# Substitutions in an antibody Fv directed at a bacterial HNH endonuclease

The target was a bacterial HNH endonuclease: MSFLNSVDEATQRKEKEKARELRQTAWWKGQKGMGRCFYCHGKTPADQLTMDHKVPIVRGGKSTKKNIVPACKDCNNEKKFLLLDEWIVQREAEGRPLACAGKALE

The starting Fv (heavy chain H:, light chain L:, each numbered sequentially; target residues carry no prefix) was: VH: QVQLVQSGAEVKKPGASVKVSCKASGYNFTLLGINWVRQAPGQGLEWMGEIDILMDSAYYDEKFQGRVTMTRDTSISTAYMELSRLRSDDTAVYYCARESLSEGYTFEYWGQGTTVTVSS VL: DIQMTQSPSFLSASVGDRVTITCRASQSIDSDLAWYQQKPEKAPKRLIYKASNLVSGVPSRFSGSGSGTEFTLTISSLQPEDFATYYCQQDHNDYDTFGQGTKLEIK

A model of the two together, with the target as the first chain:
Amino acid sequence: MSFLNSVDEATQRKEKEKARELRQTAWWKGQKGMGRCFYCHGKTPADQLTMDHKVPIVRGGKSTKKNIVPACKDCNNEKKFLLLDEWIVQREAEGRPLACAGKALE
Amino acid sequence: QVQLVQSGAEVKKPGASVKVSCKASGYNFTLLGINWVRQAPGQGLEWMGEIDILMDSAYYDEKFQGRVTMTRDTSISTAYMELSRLRSDDTAVYYCARESLSEGYTFEYWGQGTTVTVSS
Amino acid sequence: DIQMTQSPSFLSASVGDRVTITCRASQSIDSDLAWYQQKPEKAPKRLIYKASNLVSGVPSRFSGSGSGTEFTLTISSLQPEDFATYYCQQDHNDYDTFGQGTKLEIK
């Protein structure tokens, strides 16, 4: 993991609390109900989708609808605290491009 | 390179609707949301809403709720904004903008703008 | 709702001047603020993100500072191409909000 934690702990707690509140909303339940991982595009039952921050909280991401996507467990575990552009580059270097990126931005 | 190319200028009468298109290229269209921002003559920038391209779900500023619809067609990498029941104060340049991947939710790329004129 | 208020709305200055534009948020937005430059009949161009980070390719005479509710954009030595309208934008929540703009004109 090659990231710097630039966000203080009080801000991280605030964002985690906002994420917990967002999990209880009809909006989030609707996002999971589409049954699809944002990153791999794989069909994933709603109860197996996790809430993931595209920009991680530790990297300055906010718990907003713009930054929240449903992700399968495998994608969530592999992405960890990477920014999405970092992960896209990593996956392409490994010959395993992410479905959400489609064809490389070249 | 990333480009957002918008449809051409429109002249409409009050009460009509307008649908502006925004064709994206140079990146995977479903990766990032498309935002719509308008600017009336001599006025500031006004955010109208965003569409999440992958999930086909949209978010509108309260001012436009009920009159605006944002959609997309992933087969041609194109987003749309439709504004109904037009009035003269809807005369503006309408921009589509793509959010940043890692630099906040700020608008890294903008379309060239589409002028919509609403007149009797 | 987060409201963004810029000041001044209008600024007249000479080439070489140091110019400061301010943006105030109605509640704390941490450092979730961007600055844009817009020239007539052109789309806005992003200058600064996260309050103080300079976008690649933007001249170093531009700088941003602030956090919480008070933010500034500074142009250290004004150039002829800097005459434009400047906007702040908060990206703290689900609704993007722009300030009303600051028009910078040549004296």
């Amino acid at each position: 993991m090659s990231f710097l934690n630039s966000v203080d702990e009080a801000t991280q707690r605030k964002e985690k609390e906002k994420a917990r509140e967002l999990r209880q909303t009809a909006w989030w339940k609707g996002q999971k109900g589409m049954g699809r991982c944002f990153y791999c595009h794989g069909k994933t039952p709603a109860d197996q989708l996790t809430m993931d921050h595209k920009v991680p909280i530790v990297r300055g991401g906010k718990s907003t609808k713009k930054n929240i996507v449903p992700a399968c467990k495998d994608c969530n575990n592999e992405k960890k605290f990477l920014l999405l552009d970092e992960w896209i580059v990593q996956r392409e270097a490994e010959g395993r491009p992410l479905a959400c990126a489609g064809k490389a931005l070249e | 390179q990333v480009q957002l190319v918008q449809s051409g200028a429109e002249v409409k009468k009050p009460g009509a609707s307008v649908k502006v298109s925004c064709k994206a290229s140079g990146y995977n269209f479903t990766l990032l949301g498309i935002n719509w921002v308008r600017q009336a003559p001599g006025q500031g920038l006004e955010w109208m809403g965003e569409i999440d391209i992958l999930m086909d779900s949209a978010y509108y500023d309260e001012k436009f709720q009920g009159r605006v619809t944002m959609t997309r067609d992933t087969s041609i990498s194109t987003a749309y904004m439709e504004l109904s029941r037009l009035r003269s104060d809807d005369t503006a340049v309408y921009y589509c903008a793509r959010e940043s991947l890692s630099e906040g939710y700020t608008f890294e790329y903008w379309g060239q703008g589409t002028t919509v004129t609403v007149s009797s | 709702d987060i409201q963004m208020t810029q000041s001044p709305s209008f600024l007249s200055a000479s080439v070489g001047d140091r110019v400061t534009i301010t943006c105030r948020a109605s509640q704390s937005i941490d450092s979730d603020l961007a600055w844009y430059q817009q020239k007539p009949e052109k789309a806005p161009k992003r200058l600064i993100y996260k309050a103080s980070n300079l976008v690649s390719g933007v001249p170093s005479r531009f700088s941003g500072s602030g956090s919480g509710t008070e933010f500034t954009l500074t142009i250290s030595s004004l150039q002829p191409e800097d005459f434009a309208t400047y906007y702040c934008q908060q990206d703290h929540n689900d609704y993007d909000t722009f300030g009303q703009g600051t028009k910078l004109e040549i004296k």

All structures and effects on binding were computed rather than measured, and reflect how a structure prediction model judged the interface.

## Contacts around Asp85 and Lys66

The first variant, H:S102L, replaced a CDR-H3 serine that lay against Leu83 and hydrogen-bonded to Asp85. The prediction was for much weaker binding than in the starting design. No reliable pose emerged, possibly because leucine adds bulk and cannot supply that hydrogen bond.

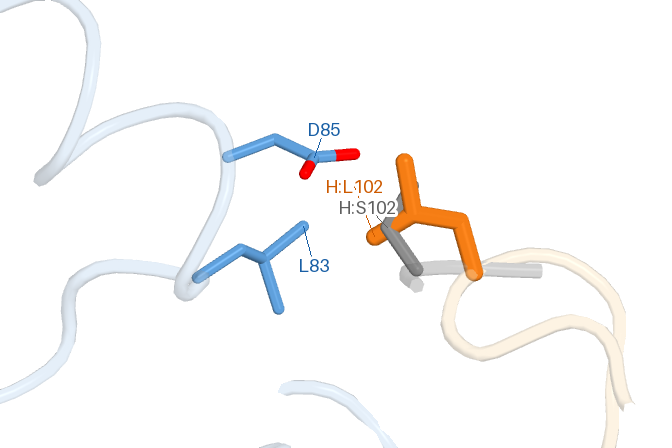
H:S102L beside Leu83 and Asp85, with the old side chain gray, the new one orange and target residues blue. Each close-up shows one of several predicted models, with close polar atoms joined by dashes; only those that persist from model to model count as bonds in the text.

H:S102V exchanged the same serine for the more compact valine. This mutant was expected to bind less avidly than the running best, still the starting design. Its placement was also uncertain, and both results suggested that a small polar group suited the position beside Asp85.

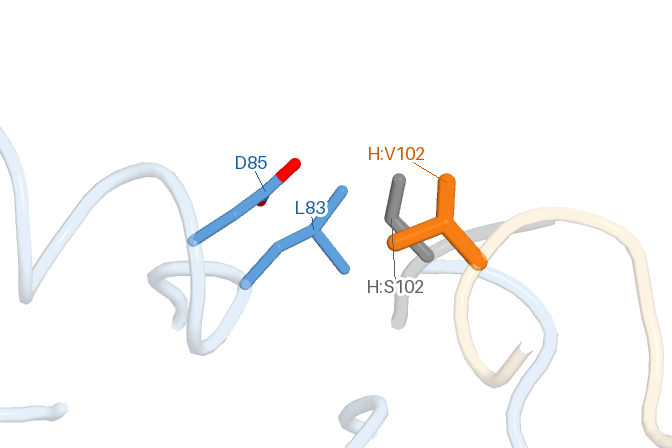
H:S102V with target Leu83 and Asp85.

In CDR-L3, L:D94T altered an aspartate that touched Thr64 and Lys65 and hydrogen-bonded to the Lys65 backbone. In the model, this looked like a large step backward. No dependable structure resulted, although losing a negative charge beside two lysines was a plausible cause.

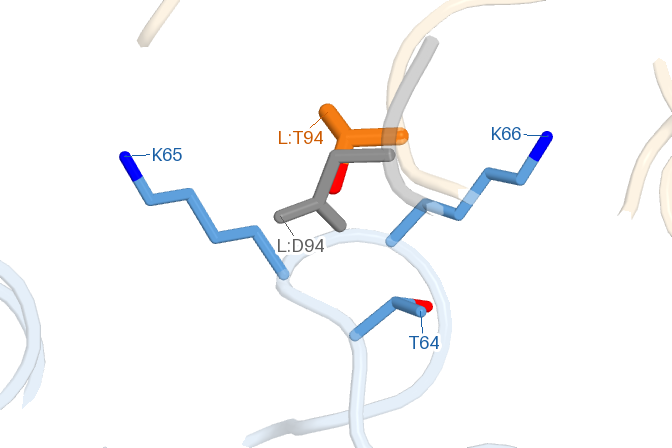
L:D94T with Thr64, Lys65 and Lys66.

H:N35Y changed a CDR-H1 asparagine that only grazed Lys66. Binding was predicted to become far weaker. The complex could not be modelled with confidence; the aromatic ring may have been too large for the space.

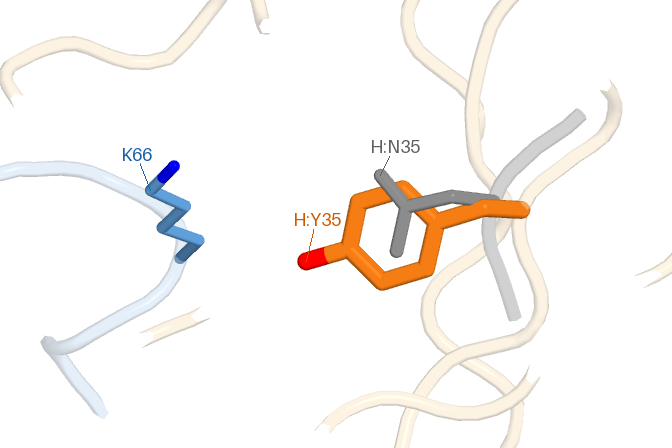
H:N35Y near target Lys66.

H:E99N+H:L101P replaced two CDR-H3 residues, a glutamate salt-bridged to Lys54 and a leucine resting on Leu84 and Asp85. The double mutant was expected to bind less avidly than the running best. It gave no trustworthy pose, and the lost charge, lost packing or proline's backbone constraint could each have contributed.

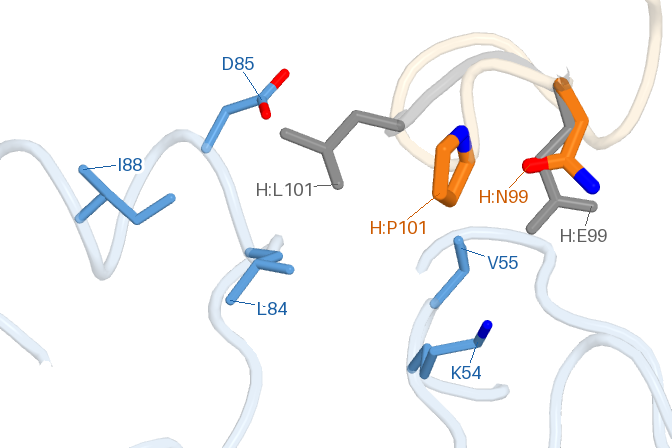
H:E99N+H:L101P with Lys54, Val55, Leu84, Asp85 and Ile88.

L:D96R reversed the charge of a CDR-L3 aspartate paired with Lys66. Computationally, it was a major setback. No convincing pose was found, presumably because an attraction to the lysine had become a repulsion. The starting design remained the running best.

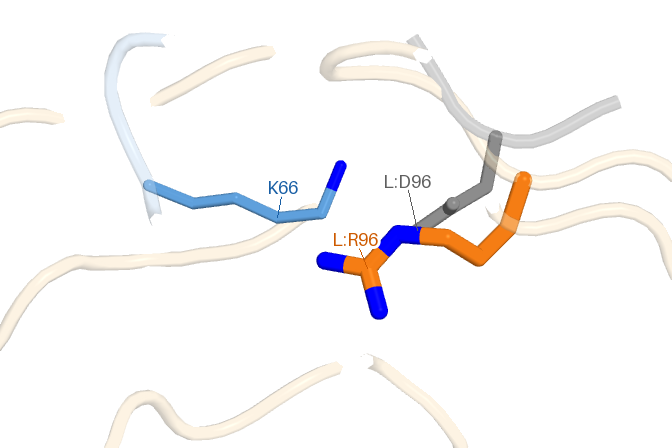
L:D96R near target Lys66.

## CDR-H2 at Phe38

H:L54V shortened a side chain that leaned on Phe38. On this prediction, binding would be stronger, and the variant became the running best. Valine kept the Phe38 contact and formed a backbone-to-backbone hydrogen bond with Leu105 as the pose shifted. H:Thr30 bonded to the Cys100 backbone and met Lys103 and Ala104, while H:Asn28 and H:Leu31 gave up contacts in that segment. The smaller residue may have let the target's C-terminal tail settle more favorably.

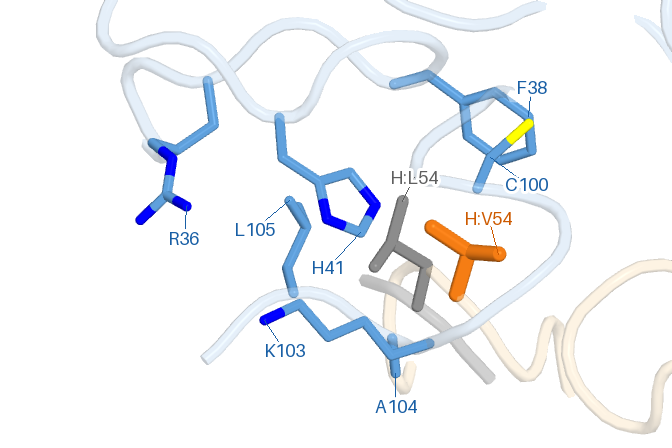
H:L54V with target residues including Phe38, Cys100, Lys103, Ala104 and Leu105.

## The CDR-L3 and CDR-H3 loops

L:D94S placed serine at the aspartate contacting Thr64 and Lys65. The mutant was expected to bind less avidly than the running best. Serine retained the packing and backbone bond with Lys65 but lost Thr64, and a shift in pose undid the new H:Thr30 contacts. As with threonine, a hydroxyl seemed a poor substitute for the carboxylate.

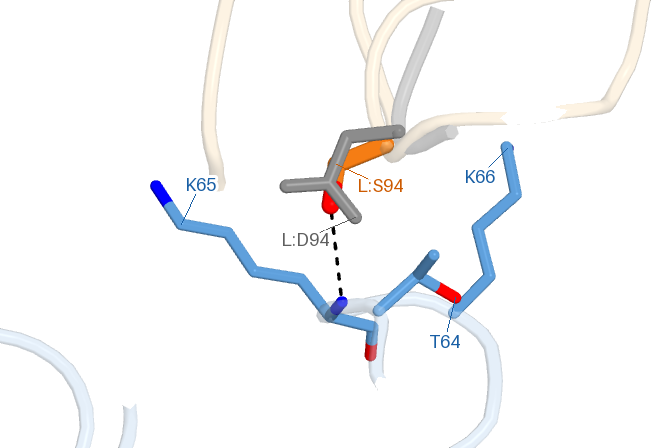
L:D94S with Thr64, Lys65 and Lys66.

H:L101P, now alone, removed the leucine lying against Leu84 and Asp85. In the model it was a step backward. Proline merely brushed Val55, and L:Asp32 lost its packing against Lys62. New contacts at Cys100 and Leu105 apparently could not make up for the surface that leucine had covered.

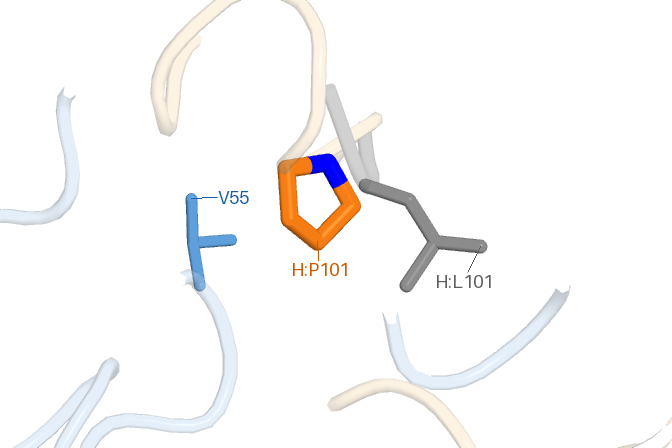
H:L101P near Val55, with the old binder superimposed on the new pose.

L:N93D converted an asparagine that scarcely reached Thr64. Predicted binding became stronger, and the substitution joined H:L54V in the running best. The aspartate was equally peripheral, and H:Tyr59 lost contact with Lys66, so the contacts did not explain the gain. Longer-range attraction to the lysine-rich loop was one possibility.

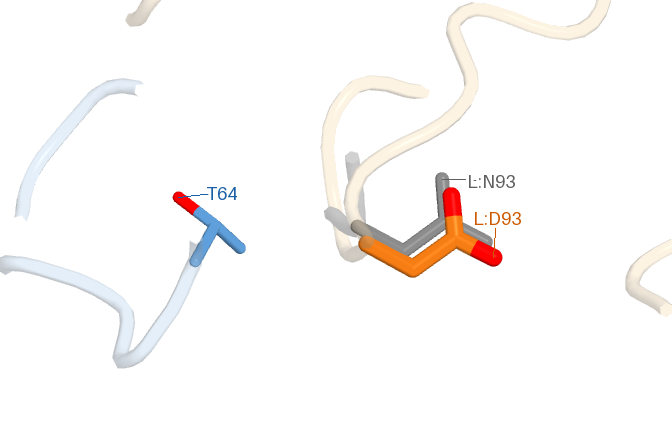
L:N93D near target Thr64.

## The CDR-H1 and CDR-H2 surface

H:N28R+H:M55R replaced an asparagine bonded to the Ala101 backbone and a methionine lying among Met34, Phe38, Pro70 and Leu105. The mutant was expected to bind more avidly than the running best, and both substitutions were kept. H:Arg28 formed a salt bridge with Glu92 and still touched Ala101. H:Arg55 stayed against Phe38 and hydrogen-bonded to Gln31 and the backbones of Lys65 and Ile68, while H:Glu50 gained a salt bridge with Lys66. Arginine's reach and multiple donors probably helped, although neither substitution was tested alone.

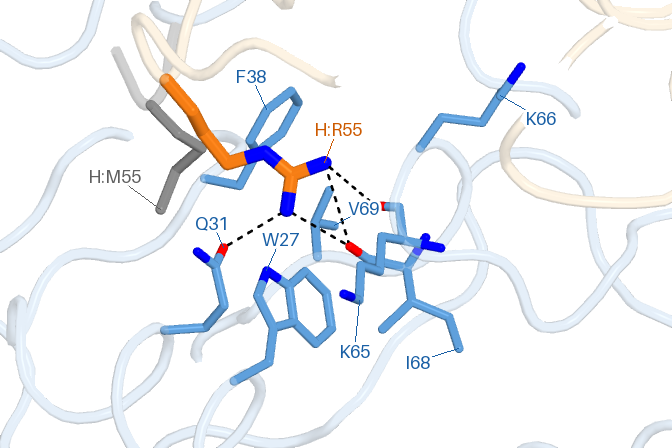
H:M55R with Trp27, Gln31, Phe38, Lys65, Lys66, Ile68 and Val69.

H:L31V+H:L32Y changed adjacent leucines, the first touching Leu84 and Ile88, the second lacking a steady partner. The pair looked like an improvement in the model and was carried forward. H:Val31 lay against Ile88 and Ala101, and H:Tyr32 both contacted and hydrogen-bonded to Asp85. The added polar contact was a plausible benefit, but the two contributions could not be separated.

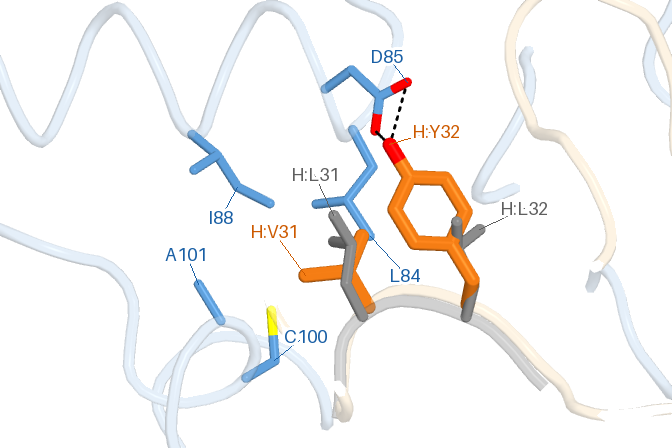
H:L31V+H:L32Y with Leu84, Asp85, Ile88, Cys100 and Ala101.

## Around the target's lysine-rich loop and C-terminal tail

In CDR-H3, H:Y105N replaced a tyrosine that covered Val55, Lys66 and Asn67 and hydrogen-bonded to the last. On this prediction, binding would be little different, and tyrosine was retained. Asparagine touched only Lys66, and the L:Asp96 salt bridge disappeared. Gains elsewhere, including a bond from H:Arg55 to the Lys66 backbone, may have offset the losses.

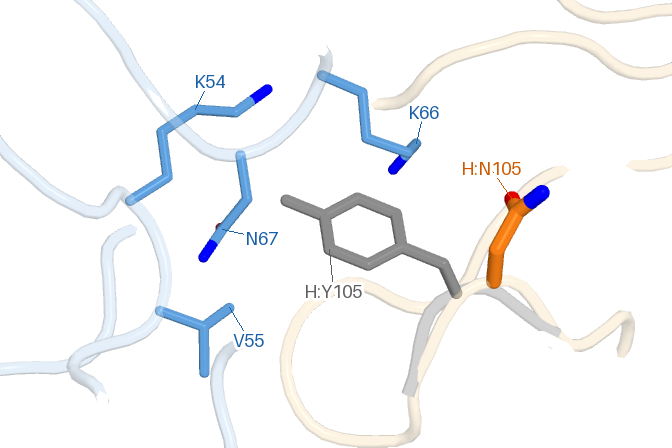
H:Y105N with Lys54, Val55, Lys66 and Asn67.

H:G33S added a side chain at a CDR-H1 glycine with no persistent target contact. The mutant was expected to bind much as the running best did and was not adopted. Serine likewise found no partner, which probably explained the indifference, although L:His92 lost contact with Lys62.

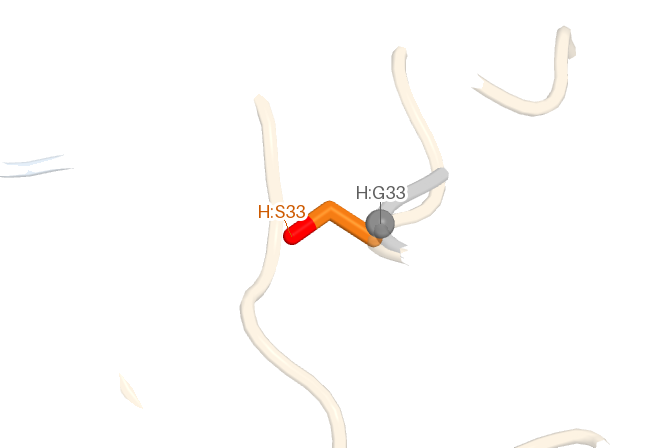
H:G33S, with no target residue close enough to be drawn.

H:T30V+L:D94S altered a threonine that touched Lys103 and bonded to the backbones of Cys100, Ala101 and Gly102, together with the aspartate now bonded to the backbones of Lys65 and Lys66. The model indicated a large step backward. Valine lay against Ala101, Gly102 and Lys103 without hydrogen bonds, and serine kept only the Lys65 bond. Loosening two polar anchors at once was the likely cause, though the share due to valine was not isolated.

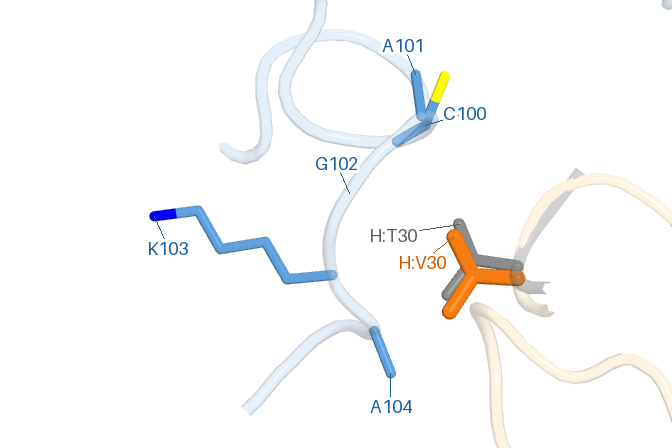
H:T30V with target residues Cys100 through Ala104.

L:H92Y exchanged a CDR-L3 histidine that rested on Lys62. The computed result looked essentially neutral, leaving the running best unchanged. Tyrosine made the same contact, suggesting that either ring could support the lysine side chain.

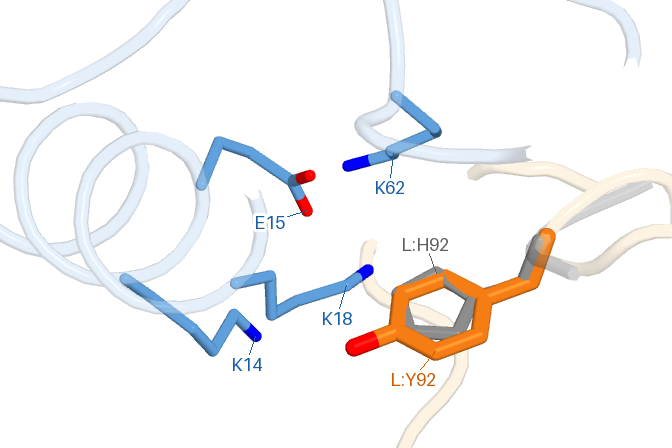
L:H92Y with Lys14, Glu15, Lys18 and Lys62.

## The interface as a whole

The best design overall carried H:N28R+H:L31V+H:L32Y+H:L54V+H:M55R+L:N93D. Its interface was modelled with confidence, and it was predicted to bind far better than the starting Fv.

Its sequence was: VH: QVQLVQSGAEVKKPGASVKVSCKASGYRFTVYGINWVRQAPGQGLEWMGEIDIVRDSAYYDEKFQGRVTMTRDTSISTAYMELSRLRSDDTAVYYCARESLSEGYTFEYWGQGTTVTVSS VL: DIQMTQSPSFLSASVGDRVTITCRASQSIDSDLAWYQQKPEKAPKRLIYKASNLVSGVPSRFSGSGSGTEFTLTISSLQPEDFATYYCQQDHDDYDTFGQGTKLEIK

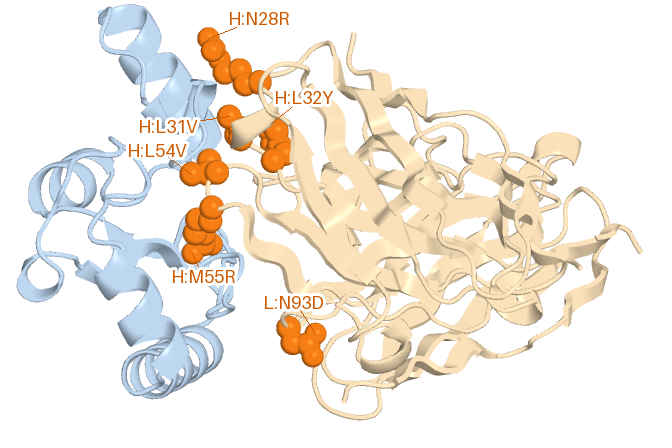
The final complex, with the target pale blue, the binder pale orange and side chains that differ from the start as orange spheres.

The predictions favored an acidic light-chain surface facing Lys62, Lys65 and Lys66, with aspartates at L:30, L:32, L:94 and L:96 making direct contacts and another at L:93 on the margin. Along the target's tail, they favored a hydrogen-bonding threonine at H:30 and a compact valine at H:54. Around Leu84, Asp85 and Ile88, they preferred leucine at H:101 and the combination of H:Val31 with H:Tyr32. Arginines at H:28 and H:55, assessed together, supplied long side chains that reached Glu92, Gln31 and the target backbone.

The substitutions tried at H:33, H:105 and L:92 made little difference. The predictions argued against neutralizing L:Asp94, reversing the charge of L:Asp96, and placing a bulky ring at H:35, proline at H:101 or aliphatic side chains at H:102.